A glycine in a helix, with no side chain to shield its backbone, is the most distinctive residue of this site on arsenate reductase (glutaredoxin family) from Spirochaetaceae. The binder is a 112-residue nanobody, numbered sequentially rather than by an antibody scheme. All structures and binding effects here are model predictions, so experiments might show something different.

Target sequence: MIPQIIGTKKSAAFRRCLRFCKERGITVQERDLYAQPLQPGELDTIAAGCGGMEALIDTDSKSYRQRGFAWMDYDPREELLEDPGLLRQPLVRCDRGVCLDPGEAELKKLLL

Starting nanobody: EVQLVESGGGLVQAGGSLRLSCVASGIIPSGSTIAWYRQPPGNERDWVATINVGGTYYADSVKGRFTVSRDNAKNTLYLQMNSLEPEDTATYYCWDWSNNIWGQGTLVTVSS

That glycine is the target's G49. The site also takes in its helical neighbours, a strand-and-loop stretch from R93 to C99, and helical residues E106, K109 and L110. Each mutant is built on the reference, the best design so far, and compared with it.

## Mutant 1: N52T

The binder's N52, in CDR2, hydrogen-bonds to the backbone of target G49 and V98. With threonine there, predicted binding deteriorates sharply, and no reliable pose emerges. The shorter, branched side chain probably cannot bridge these backbone segments as the amide does.

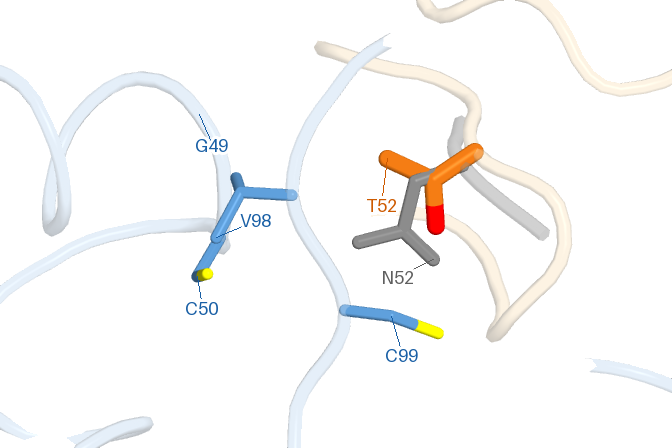
N52T near target G49 and V98, with the old side chain gray, the new one orange and target residues blue. Each close-up shows one of several predicted models, with close polar atoms joined by dashes; some don't hold up in repeat predictions, and the text doesn't count them.

## Mutant 2: T33N/N52I

The binder's T33, in CDR1, rests against target G49 and V98 and hydrogen-bonds to the V98 backbone, as N52 does. For T33N/N52I, the modelled interface binds far worse, and its geometry is uncertain. Isoleucine has no side-chain hydrogen bonding to offer, though either mutation could be responsible.

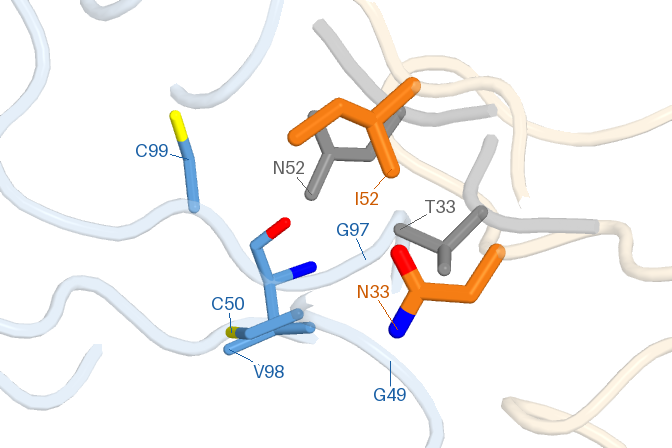
T33N/N52I laid onto the reference pose, near target G49, G97 and V98.

## Mutant 3: T50L/N52E

Next to N52 in the binder's CDR2, T50 hydrogen-bonds to the backbone of target A48 and lies against G49. The prediction for T50L/N52E is a large loss, with no dependable placement. Leucine lacks the hydroxyl and glutamate adds length and charge, so both may fit poorly against backbone.

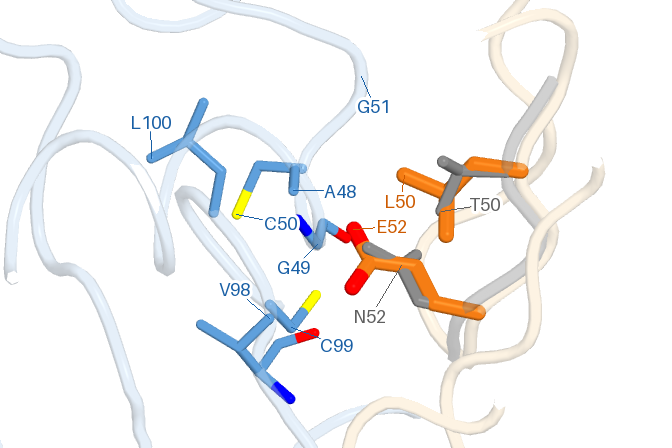
T50L/N52E laid onto the reference pose, near target A48, G49 and V98.

## Mutant 4: W97F

The binder's W97, in CDR3, contacts target T45, G49, R93, G97 and V98 and hydrogen-bonds to the T45 backbone. W97F renders the binder more potent in the prediction and becomes the reference.

Phenylalanine gives up the hydrogen bond but keeps the same packing partners, while binder S98 trades a backbone bond to target R96 for one to C94. The smaller ring may settle more comfortably among the glycines.

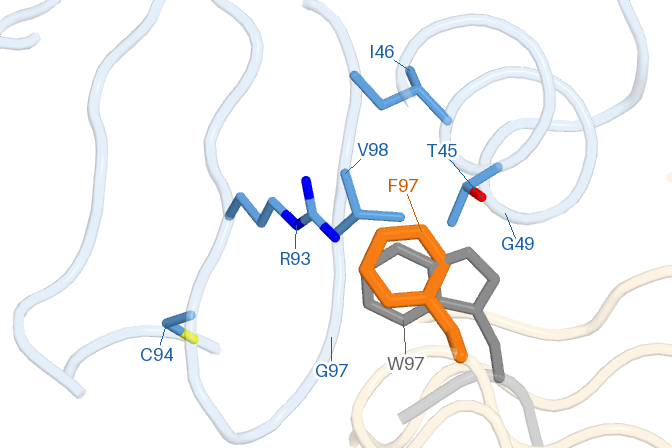
W97F among target T45, G49, R93, G97 and V98.

## Mutant 5: N52D/Y57F

In this reference, binder N52 bonds to the backbone of target G49, and Y57 in CDR2 leans on target G51. Predicted affinity falls steeply for N52D/Y57F, and the pose is unresolved. Aspartate mimics asparagine's shape but cannot normally donate a hydrogen bond. That could explain the result, although the lost tyrosine hydroxyl may also matter.

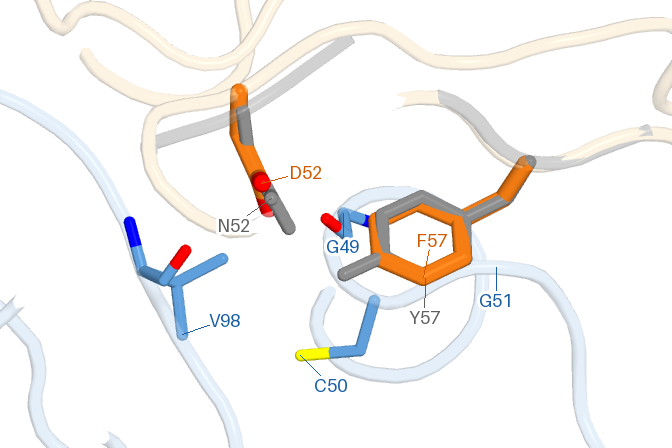
N52D/Y57F laid onto the reference pose, near target G49, C50 and G51.

## Mutant 6: N52S

Serine now replaces the binder's N52, the partner of the target's G49 backbone. With N52S, the binder is expected to bind far less avidly, and no convincing complex forms. Serine and threonine can both donate hydrogen bonds, so reach and geometry seem to matter as well as polarity.

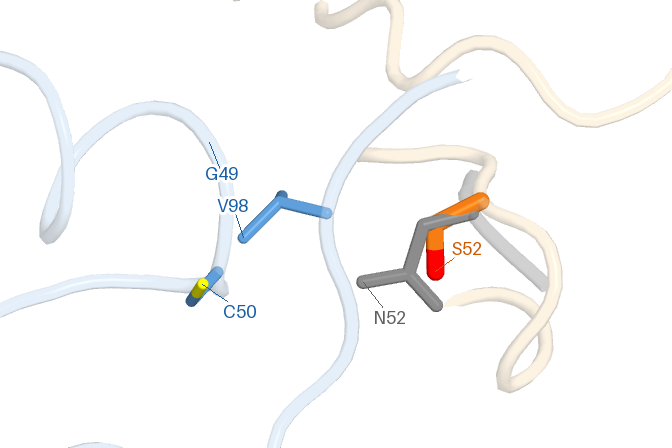
N52S near target G49, C50 and V98.

## Mutant 7: S98M

The binder's S98, in CDR3, hydrogen-bonds to the backbone of target C94, D95 and G97 and sits against D95. With methionine, computed binding drops far below the reference, leaving no trustworthy pose. A long side chain probably finds no room against this loop.

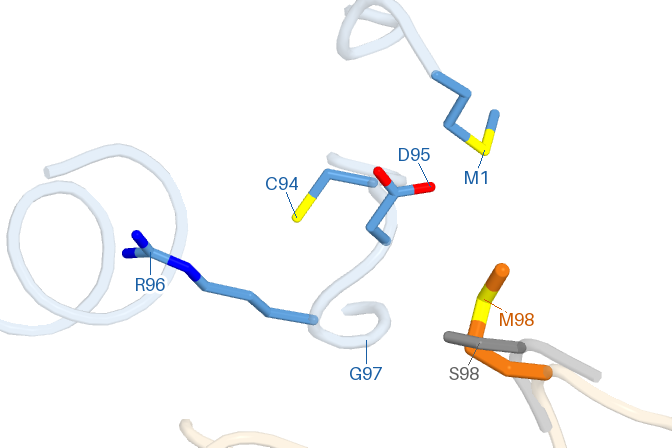
S98M beside target C94, D95, R96 and G97.

## Mutant 8: V53R

The binder's V53, in CDR2, nestles against target C99, E106, K109 and L110. For V53R, the interface is predicted to bind much worse, and the nanobody cannot be placed reliably. Arginine could in principle pair with E106, but it likely crowds a spot suited to valine and brings positive charge near K109.

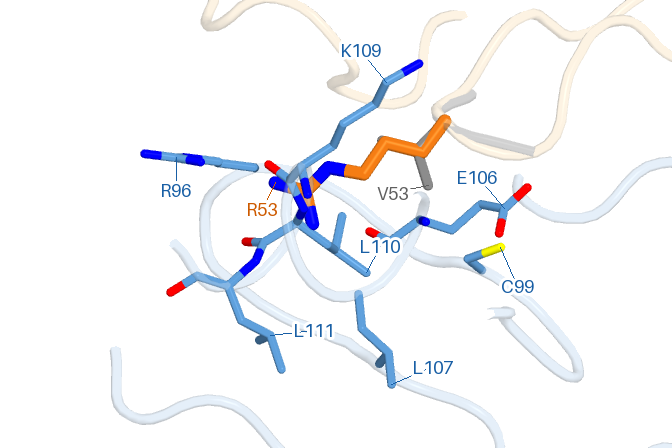
V53R laid onto the reference pose, near target C99, E106, K109 and L110.

## Mutant 9: S98T

This mutation adds a methyl group to binder S98, whose hydroxyl engages the backbone of target C94, D95 and G97. The computed result is a heavy loss, without a credible pose. Since the hydroxyl survives, the branch itself is the likely problem, suggesting a very tight space.

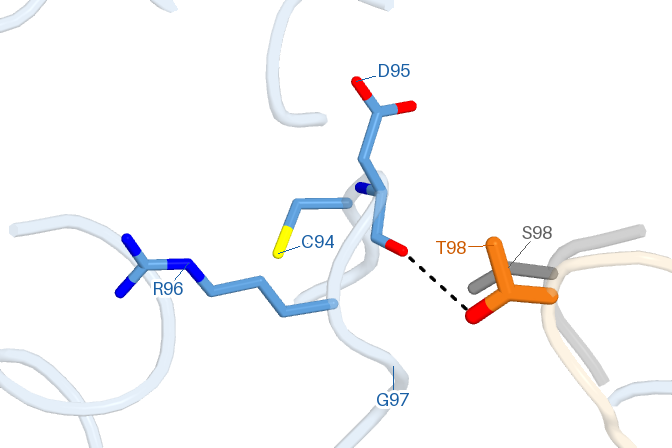
S98T beside target C94, D95 and G97.

## Mutant 10: S32T/T33N

In the binder's CDR1, S32 only grazes target R96. T33 contacts target G49, G97 and V98, hydrogen-bonding to the V98 backbone and, through its own main chain, to that of R96. S32T/T33N makes the binder far less potent in the model, with no settled pose. Disturbing the well-connected T33 is a plausible cause, but T33N is never tested alone.

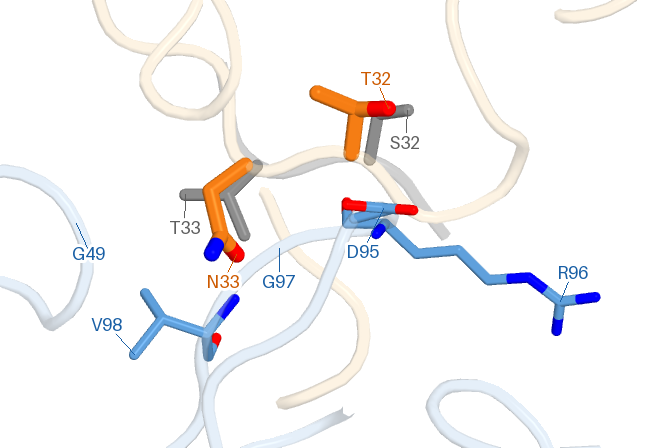
S32T/T33N laid onto the reference pose, near target G49, R96 and V98.

## Mutant 11: F97V

The ring of binder F97 lies among target T45, G49, R93, G97 and V98. F97V brings a large loss of predicted affinity and an undetermined binding mode. Valine is hydrophobic too, but probably too short to span the surface that a ring covers.

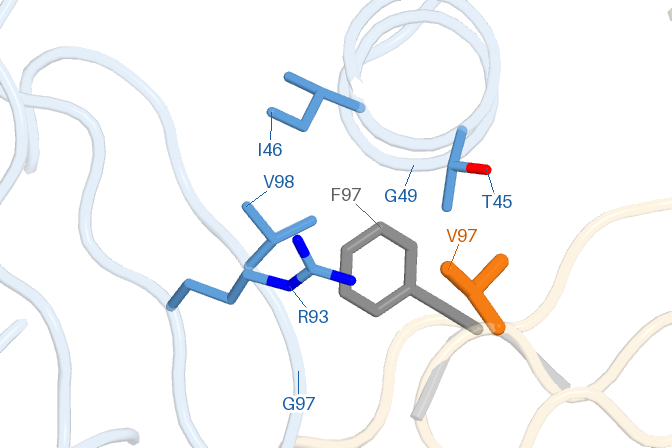
F97V laid onto the reference pose, near target T45, G49, R93 and V98.

## Mutant 12: G54Y

The binder's G54, in CDR2, just brushes target C99 and E106. With G54Y, the model suggests much less avid binding and offers no firm pose. Light contact need not mean free space: tyrosine may collide with the target or distort a turn that relies on glycine.

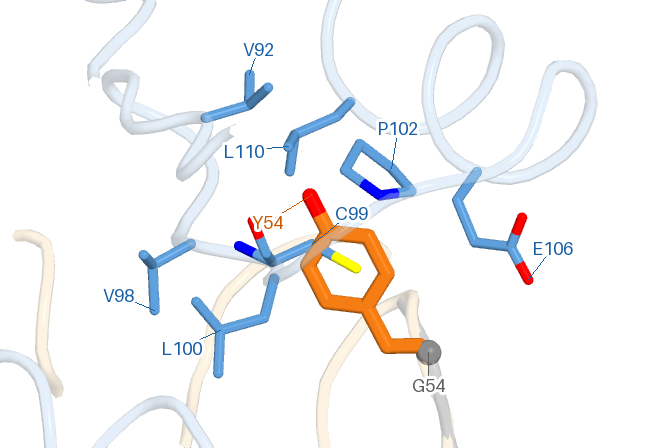
G54Y laid onto the reference pose, near target C99, L100 and E106.

## Mutant 13: S32Q/N52R

Binder S32 skims target R96, while N52 bonds to the target's G49 backbone. With S32Q/N52R, predicted binding deteriorates greatly, and no clear pose remains. Arginine is probably too long for this position, in keeping with the other N52 replacements, but glutamine's share is unknown.

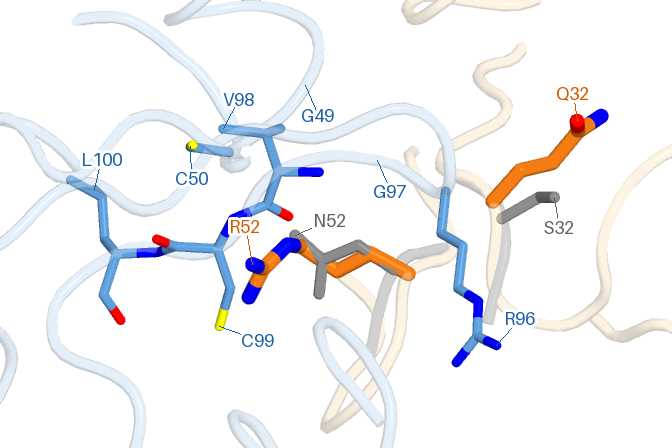
S32Q/N52R laid onto the reference pose, near target G49, R96 and V98.

## Mutant 14: A35F/S98T

The binder's A35, in CDR1, makes only glancing contact with target A48, and S98 bonds to the target's C94, D95 and G97 backbone. The A35F/S98T interface binds far worse in the model, again with uncertain geometry. S98T alone causes a large loss, so all we learn about A35F is that it does not rescue it.

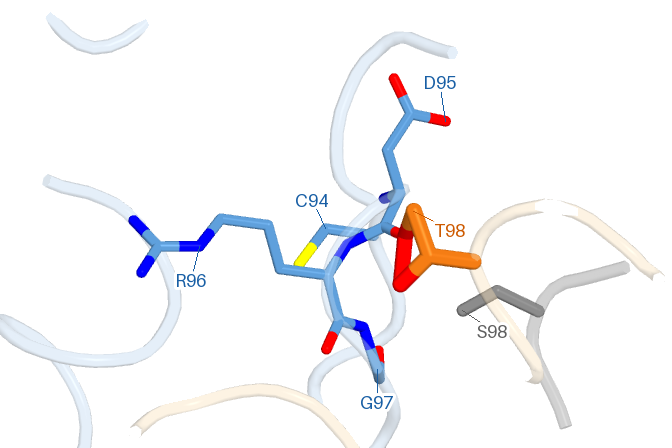
The S98T mutation of this pair, beside target C94, D95 and G97.

## Mutant 15: S98A

Alanine removes the hydroxyl with which binder S98 engages the backbone of target C94, D95 and G97. The prediction is a gain, and S98A joins W97F in the reference.

Those hydrogen bonds disappear, and alanine rests against target R96. Taken with methionine and threonine, this suggests that small size matters more here than polarity. Serine's bonds may not repay the cost of stripping water from its hydroxyl.

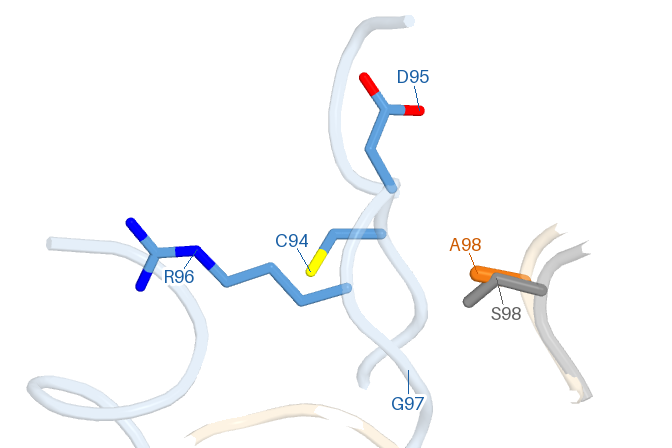
S98A beside target C94, D95, R96 and G97.

## Mutant 16: G31Q/N99R

Binder G31, in CDR1, lightly touches target R96, G97, K109 and L110, while N99, in CDR3, has no lasting target contact. G31Q/N99R renders the binder more potent by prediction, and both mutations enter the reference.

Q31 now lies against target K109 and R99 grazes target D95, although binder T33 loses its packing with target V98. Added surface at the rim and attraction between arginine and aspartate could each help, but neither is tested separately.

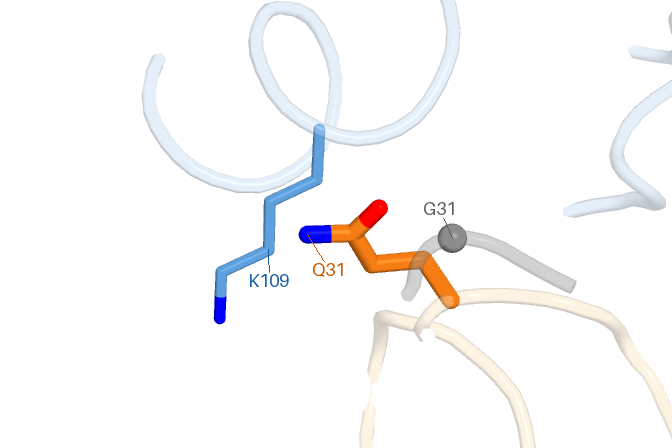
The G31Q mutation of this pair, beside target K109.

## Mutant 17: N100D

The binder's N100, in CDR3, makes no sustained contact with the target. Predicted affinity for N100D is about level with the reference, which stays in place. Aspartate also stays clear of the target, probably explaining the tie. Elsewhere, binder Q31 replaces P29 against target R96, and T33 regains its packing with target V98, with no evident net benefit.

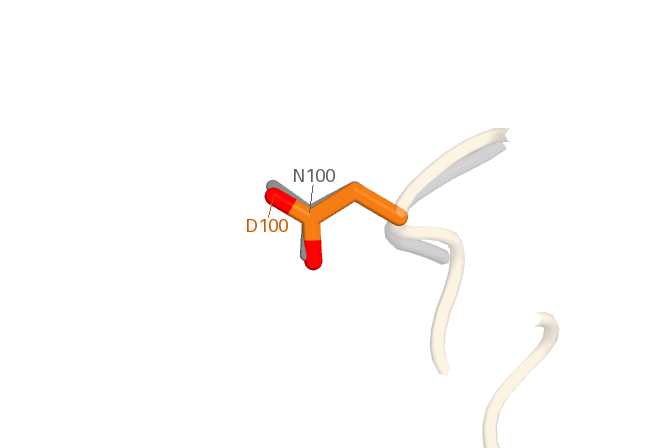
N100D, with no target residue close enough to draw.

## Mutant 18: S32L/F97Y

Binder S32 makes faint contact with target R96, and F97 sits among target T45, G49, R93, G97 and V98. With S32L/F97Y, the binder is expected to bind about as avidly as before, so the reference stands.

L32 packs against target R96, and Y97 keeps all of phenylalanine's partners. Binder W95 loses contact with target A48, while binder D60 is no longer near the like-charged target E54. Both mutations may be tolerated, or their effects may cancel.

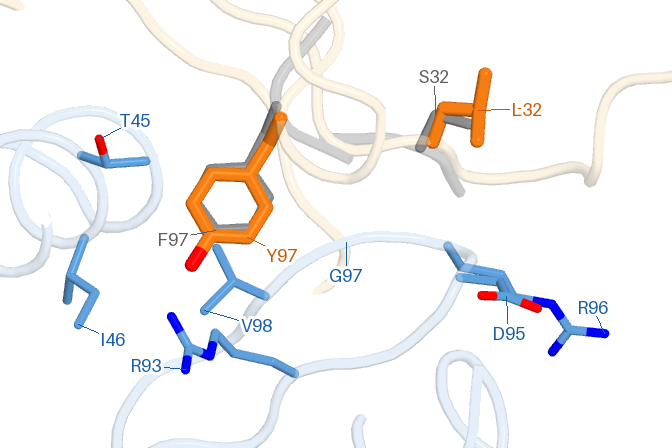
S32L/F97Y near target T45, R93, R96 and V98.

## What this target wants

The best design is mutant 16, carrying G31Q/W97F/S98A/N99R. Its predicted binding is far better than the starting design's, with moderate confidence in the interface.

Final nanobody: EVQLVESGGGLVQAGGSLRLSCVASGIIPSQSTIAWYRQPPGNERDWVATINVGGTYYADSVKGRFTVSRDNAKNTLYLQMNSLEPEDTATYYCWDFARNIWGQGTLVTVSS

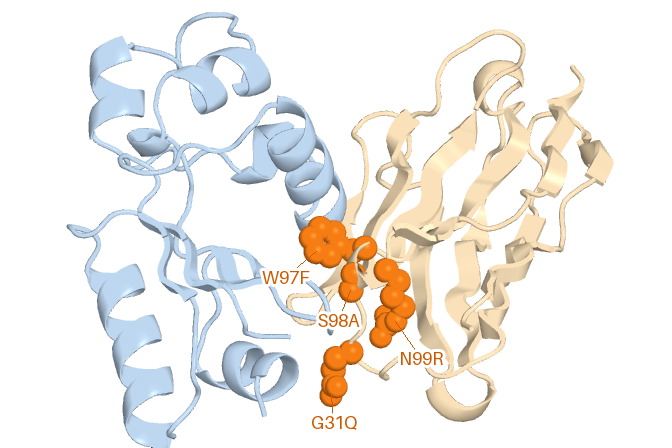
The final complex, with the target pale blue, the binder pale orange and side chains that differ from the start as orange spheres.

The predictions favor a close fit to the target's exposed backbone around A48, G49 and V98. Keep asparagine at binder position 52, since every mutant replacing it fares far worse. Keep T33 and T50 too, which also bond to that backbone, though they are changed only in pairs. Binder Y37, W47, Y57 and W95 pack around this core.

Binder position 97 appears to need an aromatic ring, with phenylalanine preferred to tryptophan and tyrosine tolerated alongside S32L. Position 98 favors alanine, and positions 53 and 54 do best with the original valine and glycine. Longer polar side chains find room at the rim, where Q31 and R99 together improve predicted binding near target K109 and D95.

Avoid bulk or branching at binder position 98, arginine at 53, a large ring at 54 and a short aliphatic side chain at 97. Nor should every hydrogen bond be protected: the models favor giving up those of binder W97 and S98, while retaining those of N52.